The target was an SMI1/KNR4 family protein from Cellulomonadaceae, possibly a single domain of it.

Target sequence: MDPIRWDALIAHLASARHNLSQVAPEVYPLTIPHLAATPDQLTGAEARLGYPLDPLYRELLGYGNGWPQLVFTGDMLGTDDLGQGPRWDQGQELLDLYYENCDTSELPERDQLYPIYASQHDLNVMALRKDGPVTNGGHEVIWLYTEINGRWANTLQWWLACIEIVNNATAYFENPATPR

Starting minibinder sequence: SKEEERKRLEELLEALKELREEDFKKFDKPHPKPSGDDDSDEEKERWEKLKKAVEKSAGKYEIDIVKKALEDLDKQ

Co-folded model of the target and the binder:
């Protein structure tokens, strides 16, 4: 597989986020990713978790180590958030909420998911699988919001979907009569 | 101008309220009523807890931000 151009993909999402911030700056201000994770930060996070990070997510963190309000109100977790802290705790609580209260027959076992995005303000959580099929070196990402709201074969497909989601939000706030 | 900003914020507020209503519609699908064979008060209680969590969270944060911005604009 050709190397993933995470620098270009981050720039693309930042551009999409900029456009959204122009139409709804009060609620969706422009944000940027944190500086790239160092090797020590990556290995430290894995040591704290007790399992390795997904290879594609690990690679992405090497270009941007978390991103506040990546999509809507939720934050992409960085190495300091993995296994500890309010973003991790919120992501775990949201996953617990869904597994305790919803039909999970189409979901992996609860212990096979860890959050990589969580909102402090609503029920949005996105999680990586530790198990199951590997596509281009990465496992599936699952978005839960009231139900399964999205599934992507790996972190790259997830990132491309985030760009699309942000662009659709911009179109909605430019013309609310347009279906999203 | 101040009046143009007020109109923009009011339109944003209405757009956010519409999103909140769409979220409620997705969650508020009819839940199958228990049959005479189903004594699951626990399932009903879990469903009500999830419903309350959605009501407290869906779009409320964004709506409250815009309401505050409108209040601040009116005080200028």
């Amino acid at each position: 597989m050709d190397p993933i151009r995470w620098d270009a993909l981050i720039a693309h999402l930042a551009s999409a986020r900029h456009n959204l911030s122009q139409v709804a700056p009060e609620v969706y201000p422009l944000t940027i990713p944190h500086l790239a994770a160092t090797p020590d930060q990556l290995t430290g996070a894995e040591a704290r978790l007790g399992y390795p990070l997904d290879p594609l997510y690990r690679e992405l963190l090497g270009y941007g180590n978390g991103w506040p309000q990546l999509v809507f109100t939720g934050d992409m977790l960085g190495t300091d958030d993995l296994g500890q802290g309010p973003r991790w705790d919120q992501g775990q609580e949201l996953l617990d909420l869904y597994y305790e209260n919803c039909d999970t027959s189409e979901l992996p076992e609860r212990d096979q998911l860890y959050p990589i995005y969580a909102s402090q303000h609503d029920l949005n959580v996105m999680a990586l699988r530790k198990d199951g099929p590997v596509t281009n070196g990465g496992h599936e990402v699952i978005w839960l919001y009231t139900e399964i709201n999205g599934r992507w074969a790996n972190t790259l497909q997830w990132w491309l979907a985030c760009i699309e989601i942000v662009n659709n939000a911009t179109a909605y706030f430019e013309n609310p009569a347009t279906p999203r | 101008s101040k009046e143009e900003e007020r109109k923009r914020l009011e339109e944003l507020l209405e757009a956010l309220k519409e999103l909140r209503e769409e979220d409620f519609k997705k969650f508020d699908k009819p839940h199958p009523k228990p049959s005479g064979d189903d004594d699951s008060d626990e399932e009903k209680e879990r469903w009500e807890k999830l419903k309350k969590a959605v009501e407290k969270s869906a779009g409320k944060y964004e709506i409250d931000i815009v309401k505050k911005a409108l209040e601040d604009l009116d005080k200028q």

All structures and binding outcomes described here were computed, and no affinity measurement stands behind them.

The first round replaced D with E at position 72, in the binder's third helix. The variant was predicted to associate with the target more readily than the starting design, and it became the baseline, the best design so far. Neither side chain touched the target steadily, and binder Y61 lost its packing on target T73, so the contacts did not explain the gain. Glutamate generally suits helices better than aspartate, which may have helped.

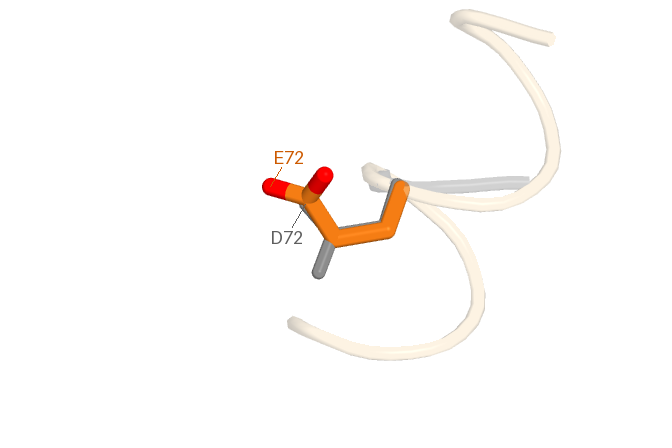
D to E at position 72, with the old side chain in gray and the new in orange; target residues, blue in close-ups, are too distant to appear here. In every panel, a dashed line is a polar contact in that particular model; a bond that most other predictions lack is treated as absent in the text.

The second round combined S to D at loop position 35 with R to K at position 46 and V to L at position 54, both in the second helix. The computed result was a gain in affinity, and all three were carried forward. D35 made no steady contact, where serine had only grazed the target. K46 rested against target N101, giving up arginine's hydrogen bond to the backbone of target E100. L54 kept valine's contacts with target L123 and T146 and also reached Y145, while binder A53 settled against L123 and binder Y61 regained T73. Fuller packing of this largely nonpolar patch was a plausible cause, although no replacement was tested alone.

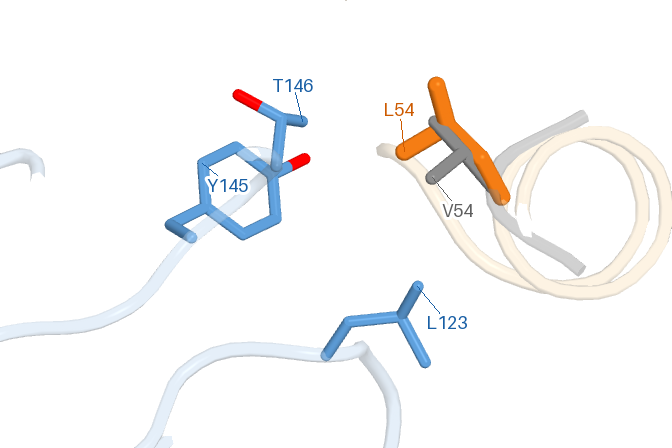
V to L at position 54, with target L123, Y145 and T146.

With Y to W at position 61, in the third helix, the modelled bond with the target was weaker than in the baseline, which was retained. Both rings lay against target T73 and H121. The larger indole found no new partner and may have fitted less comfortably, but the contacts gave no clear reason.

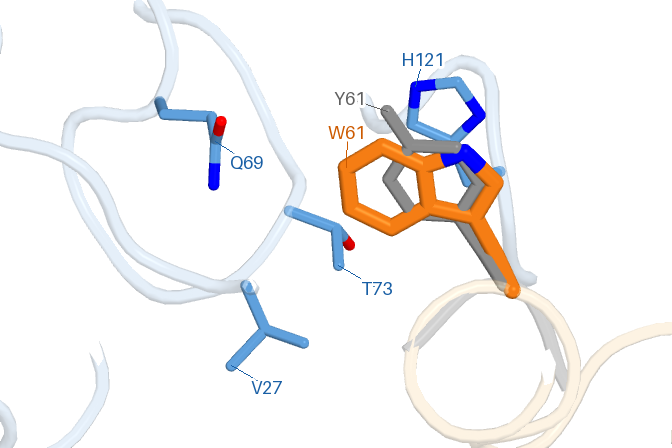
Y to W at position 61, with target V27, Q69, T73 and H121.

Round four paired L to S at position 19, in the first helix, with A to L at loop position 58. This variant was expected to associate less readily than the baseline and was set aside. Leucine 19 had packed on target Y172 and F173; serine kept Y172 and formed hydrogen bonds with target R180, but lost F173. L58 packed on target Y145, which alanine had scarcely reached, while binder L54 lost that contact. The new polar bonds, including a salt bridge from binder D23 to R180, may not have repaid the lost nonpolar packing, though either replacement could have been responsible.

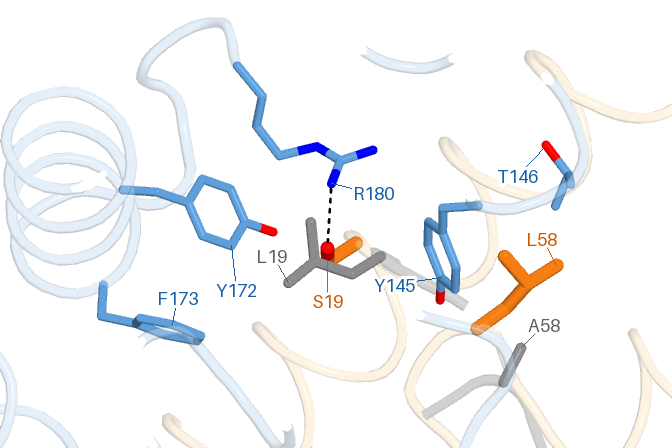
L to S at position 19 and A to L at position 58, with target Y145, T146, Y172, F173 and R180.

Replacing L with H at position 50, in the second helix, gave essentially no change in predicted affinity, and leucine was kept. Leucine had lain against target L97, whereas histidine lay against target N101 and C102. This mixed polar and nonpolar surface apparently offered either side chain a comparable partner.

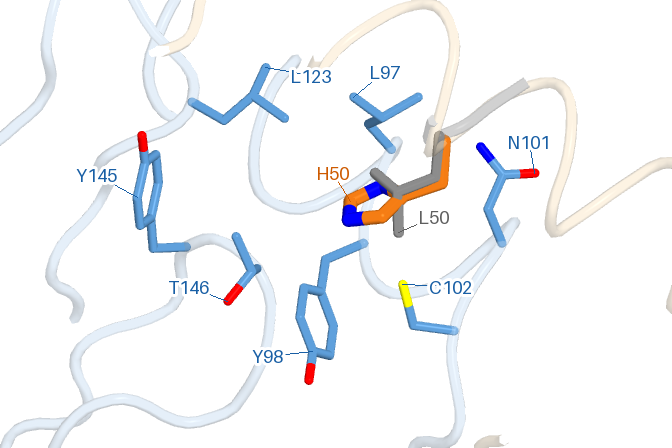
L to H at position 50, with target L97, Y98, N101, C102, L123, Y145 and T146.

Round six introduced L to I at position 12, in the first helix, and K to E at position 46. The predicted bond was far weaker than in the baseline, and both were dropped. Binder L12 had packed on target F173 and binder K46 on target N101, but the variant could not be placed reliably on the target. Isoleucine's branch near the backbone may have disturbed the fit, or glutamate may have been repelled near target E100; the round could not separate these possibilities.

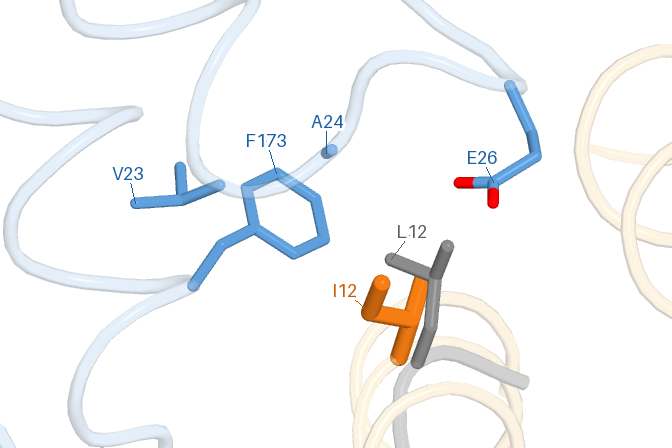
L to I at position 12, with target V23, A24, E26 and F173.

Next came E to D at position 5 and K to E at position 17, both in the first helix. The variant was predicted to associate more readily and became the baseline. Neither position held a steady target contact before or after. Elsewhere, binder E22 came to rest on target R180, binder K49 on target L97 and binder L50 on target N101. The benefit therefore seemed indirect and could not be assigned to either replacement.

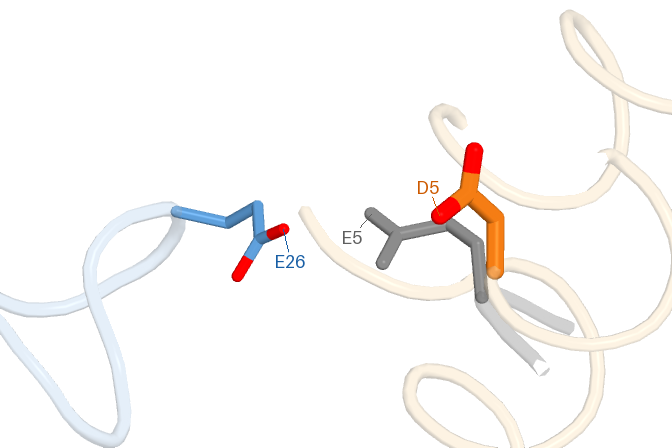
E to D at position 5, with target E26.

In round eight, E to A at position 62, in the third helix, produced a large loss in computed affinity and was not kept. Glutamate had packed against target V27, Y28 and T73 and hydrogen-bonded to Y28. With alanine, no dependable binding arrangement emerged. Glutamate's reach and hydrogen bond appeared to outweigh any repulsion from the nearby target D122.

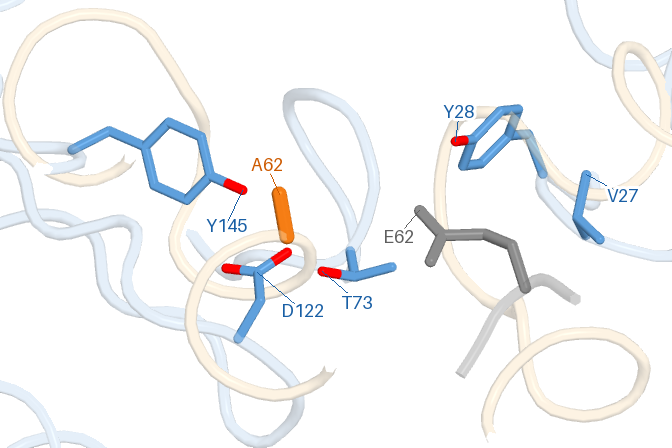
E to A at position 62, overlaid on the baseline's pose, with target V27, Y28, T73, D122 and Y145.

With E to K at position 22, in the first helix, the modelled bond was much weaker than in the baseline, so glutamate stayed. E22 had lain against target R180, whereas lysine found no steady partner. Binder L19 also lost R180, binder P30 lost target E147, and binder H31 lost its hydrogen bond to the backbone of target T146. A positive charge beside the arginine plausibly unsettled this stretch of the interface.

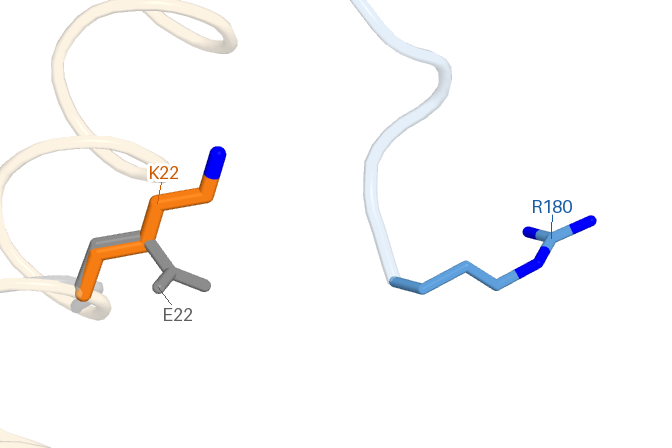
E to K at position 22, with target R180.

Round ten combined F to Y at position 27, in the first helix, with L to V at position 54. The variant was expected to associate far less readily, and the baseline stood. Either ring at position 27 packed on target T146, while the shorter valine kept target L123 and T146 but no longer reached Y145. The hydrogen bond from binder H31 to T146 also disappeared, as did the contacts of binder E22 and K49. This agreed with the second round in suggesting leucine at position 54, although the added tyrosine hydroxyl might also have been costly.

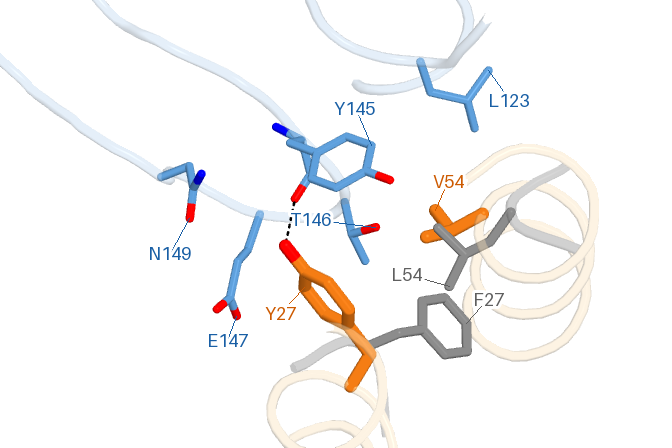
F to Y at position 27 and L to V at position 54, with target L123, Y145, T146, E147 and N149.

Replacing L with F at position 9, in the first helix, caused a steep loss in predicted affinity, and the variant was discarded. Leucine had packed against target E26, but with phenylalanine the binder's placement became uncertain. The rigid ring may have been too bulky for this site.

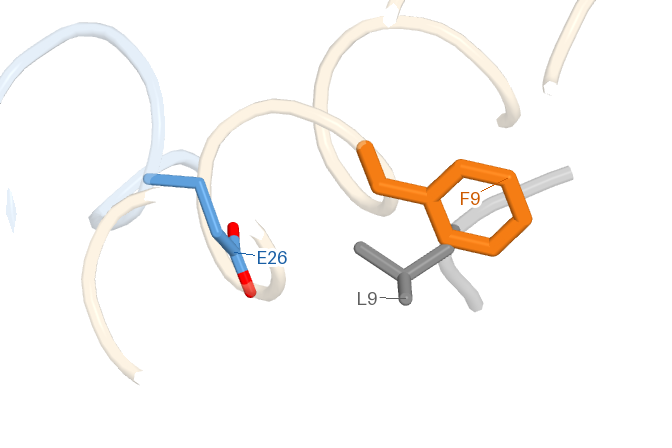
L to F at position 9, overlaid on the baseline's pose, with target E26.

In round twelve, Y replaced L at position 12. The computed bond was far weaker than in the baseline, and leucine remained. Tyrosine kept leucine's contact with target F173, added packing on target V23 and A24, and hydrogen-bonded to the V23 backbone. However, binder A15 and L19 both lost F173, and binder E22 lost target R180. The larger side chain seemed to win local contacts by displacing the rest of the helix.

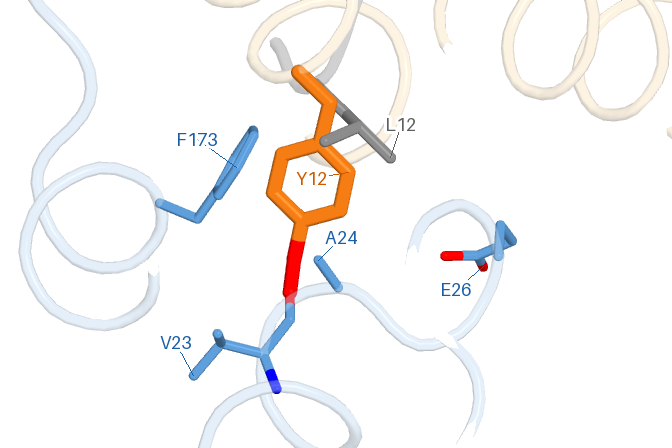
L to Y at position 12, with target V23, A24, E26 and F173.

With A to V at position 15, also in the first helix, the variant was predicted to associate much less readily and was not adopted. Both residues packed on target Y172, F173 and P176, but alanine's backbone hydrogen bond to Y172 was absent with valine. Binder P30, H31 and K49 also lost contacts. The branched side chain probably prevented the helix from approaching as closely.

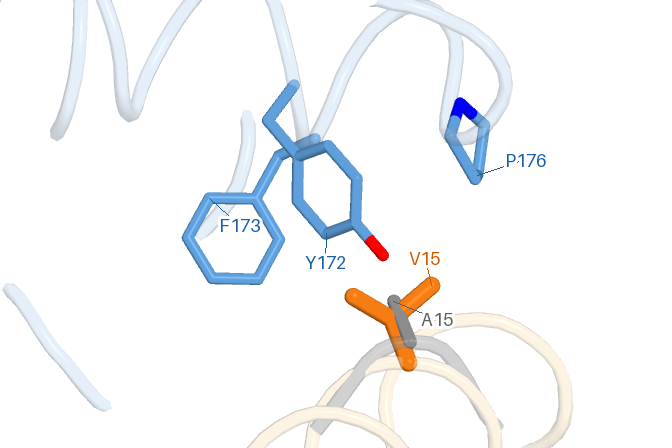
A to V at position 15, with target Y172, F173 and P176.

Round fourteen replaced L with K at position 9. Computed affinity fell sharply, and the baseline was unchanged. Although lysine might have paired with target E26, on which leucine had packed, no reliable complex was obtained. Together with the phenylalanine result, this suggested that the site depended on leucine's particular size and nonpolar shape.

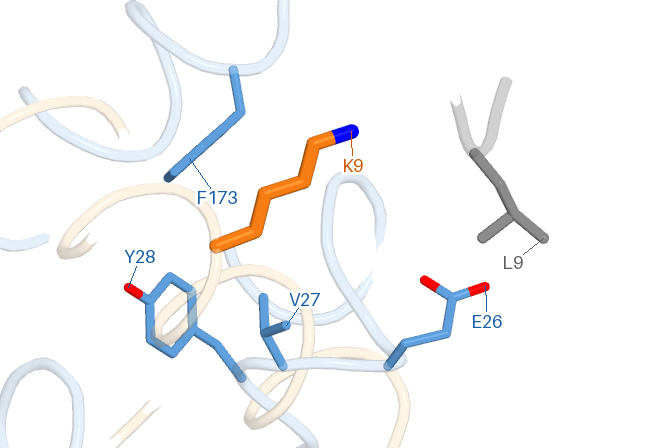
L to K at position 9, overlaid on the baseline's pose, with target E26, V27, Y28 and F173.

With P to V at position 30, at the end of the first helix, the predicted bond was stronger than in the baseline, and the replacement was kept. Both residues packed on target E147, while binder L50 shifted from target N101 and C102 to Y98. Removing proline's backbone constraint may have eased the fit, though the local contact did not explain the gain.

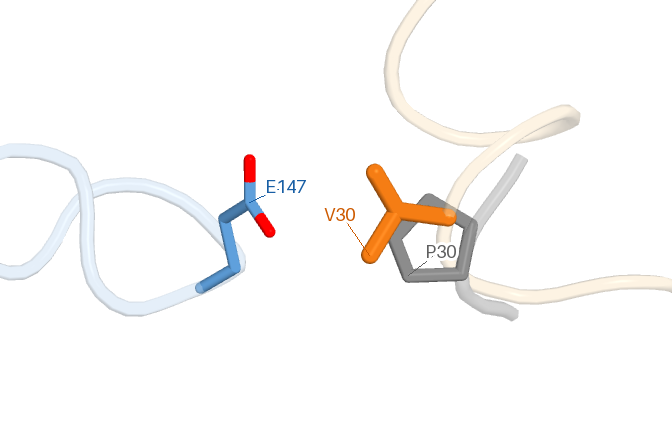
P to V at position 30, with target E147.

This variant was the best design overall, with a confidently modelled interface and far better predicted binding than the start. It carried D5, E17, V30, D35, K46, L54 and E72.

Final sequence: SKEEDRKRLEELLEALEELREEDFKKFDKVHPKPDGDDDSDEEKEKWEKLKKALEKSAGKYEIDIVKKALEELDKQ

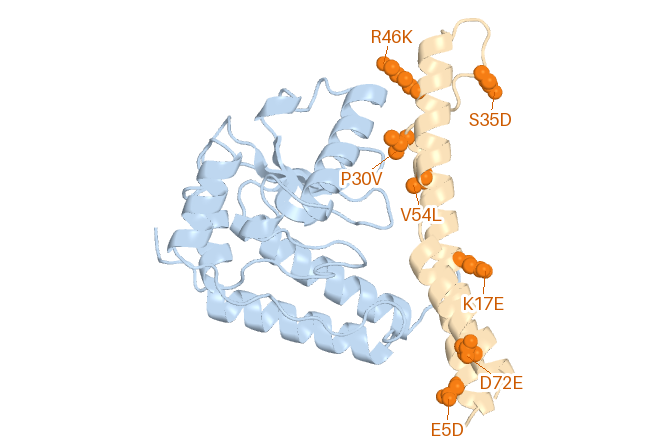
The final complex, with the target in pale blue, the binder in pale orange and the side chains that differ from the start as orange spheres.

The predictions favored a closely fitted first helix, with binder L9 against target E26, L12 against F173, and a small alanine at position 15 beside Y172, F173 and P176. They also favored glutamate at binder position 62, hydrogen-bonded to target Y28, tyrosine over tryptophan at 61, and valine over proline at 30. Leucine at position 19, on target Y172 and F173, and at position 54, on target L123, Y145 and T146, was supported only by combined replacements. Position 50 tolerated either leucine or histidine. The predictions argued against added bulk at binder positions 9, 12 and 15, lysine at 9, truncation at 62, and a positive charge at 22 near target R180. Extra local contacts brought no predicted benefit when they came at the expense of existing packing on F173.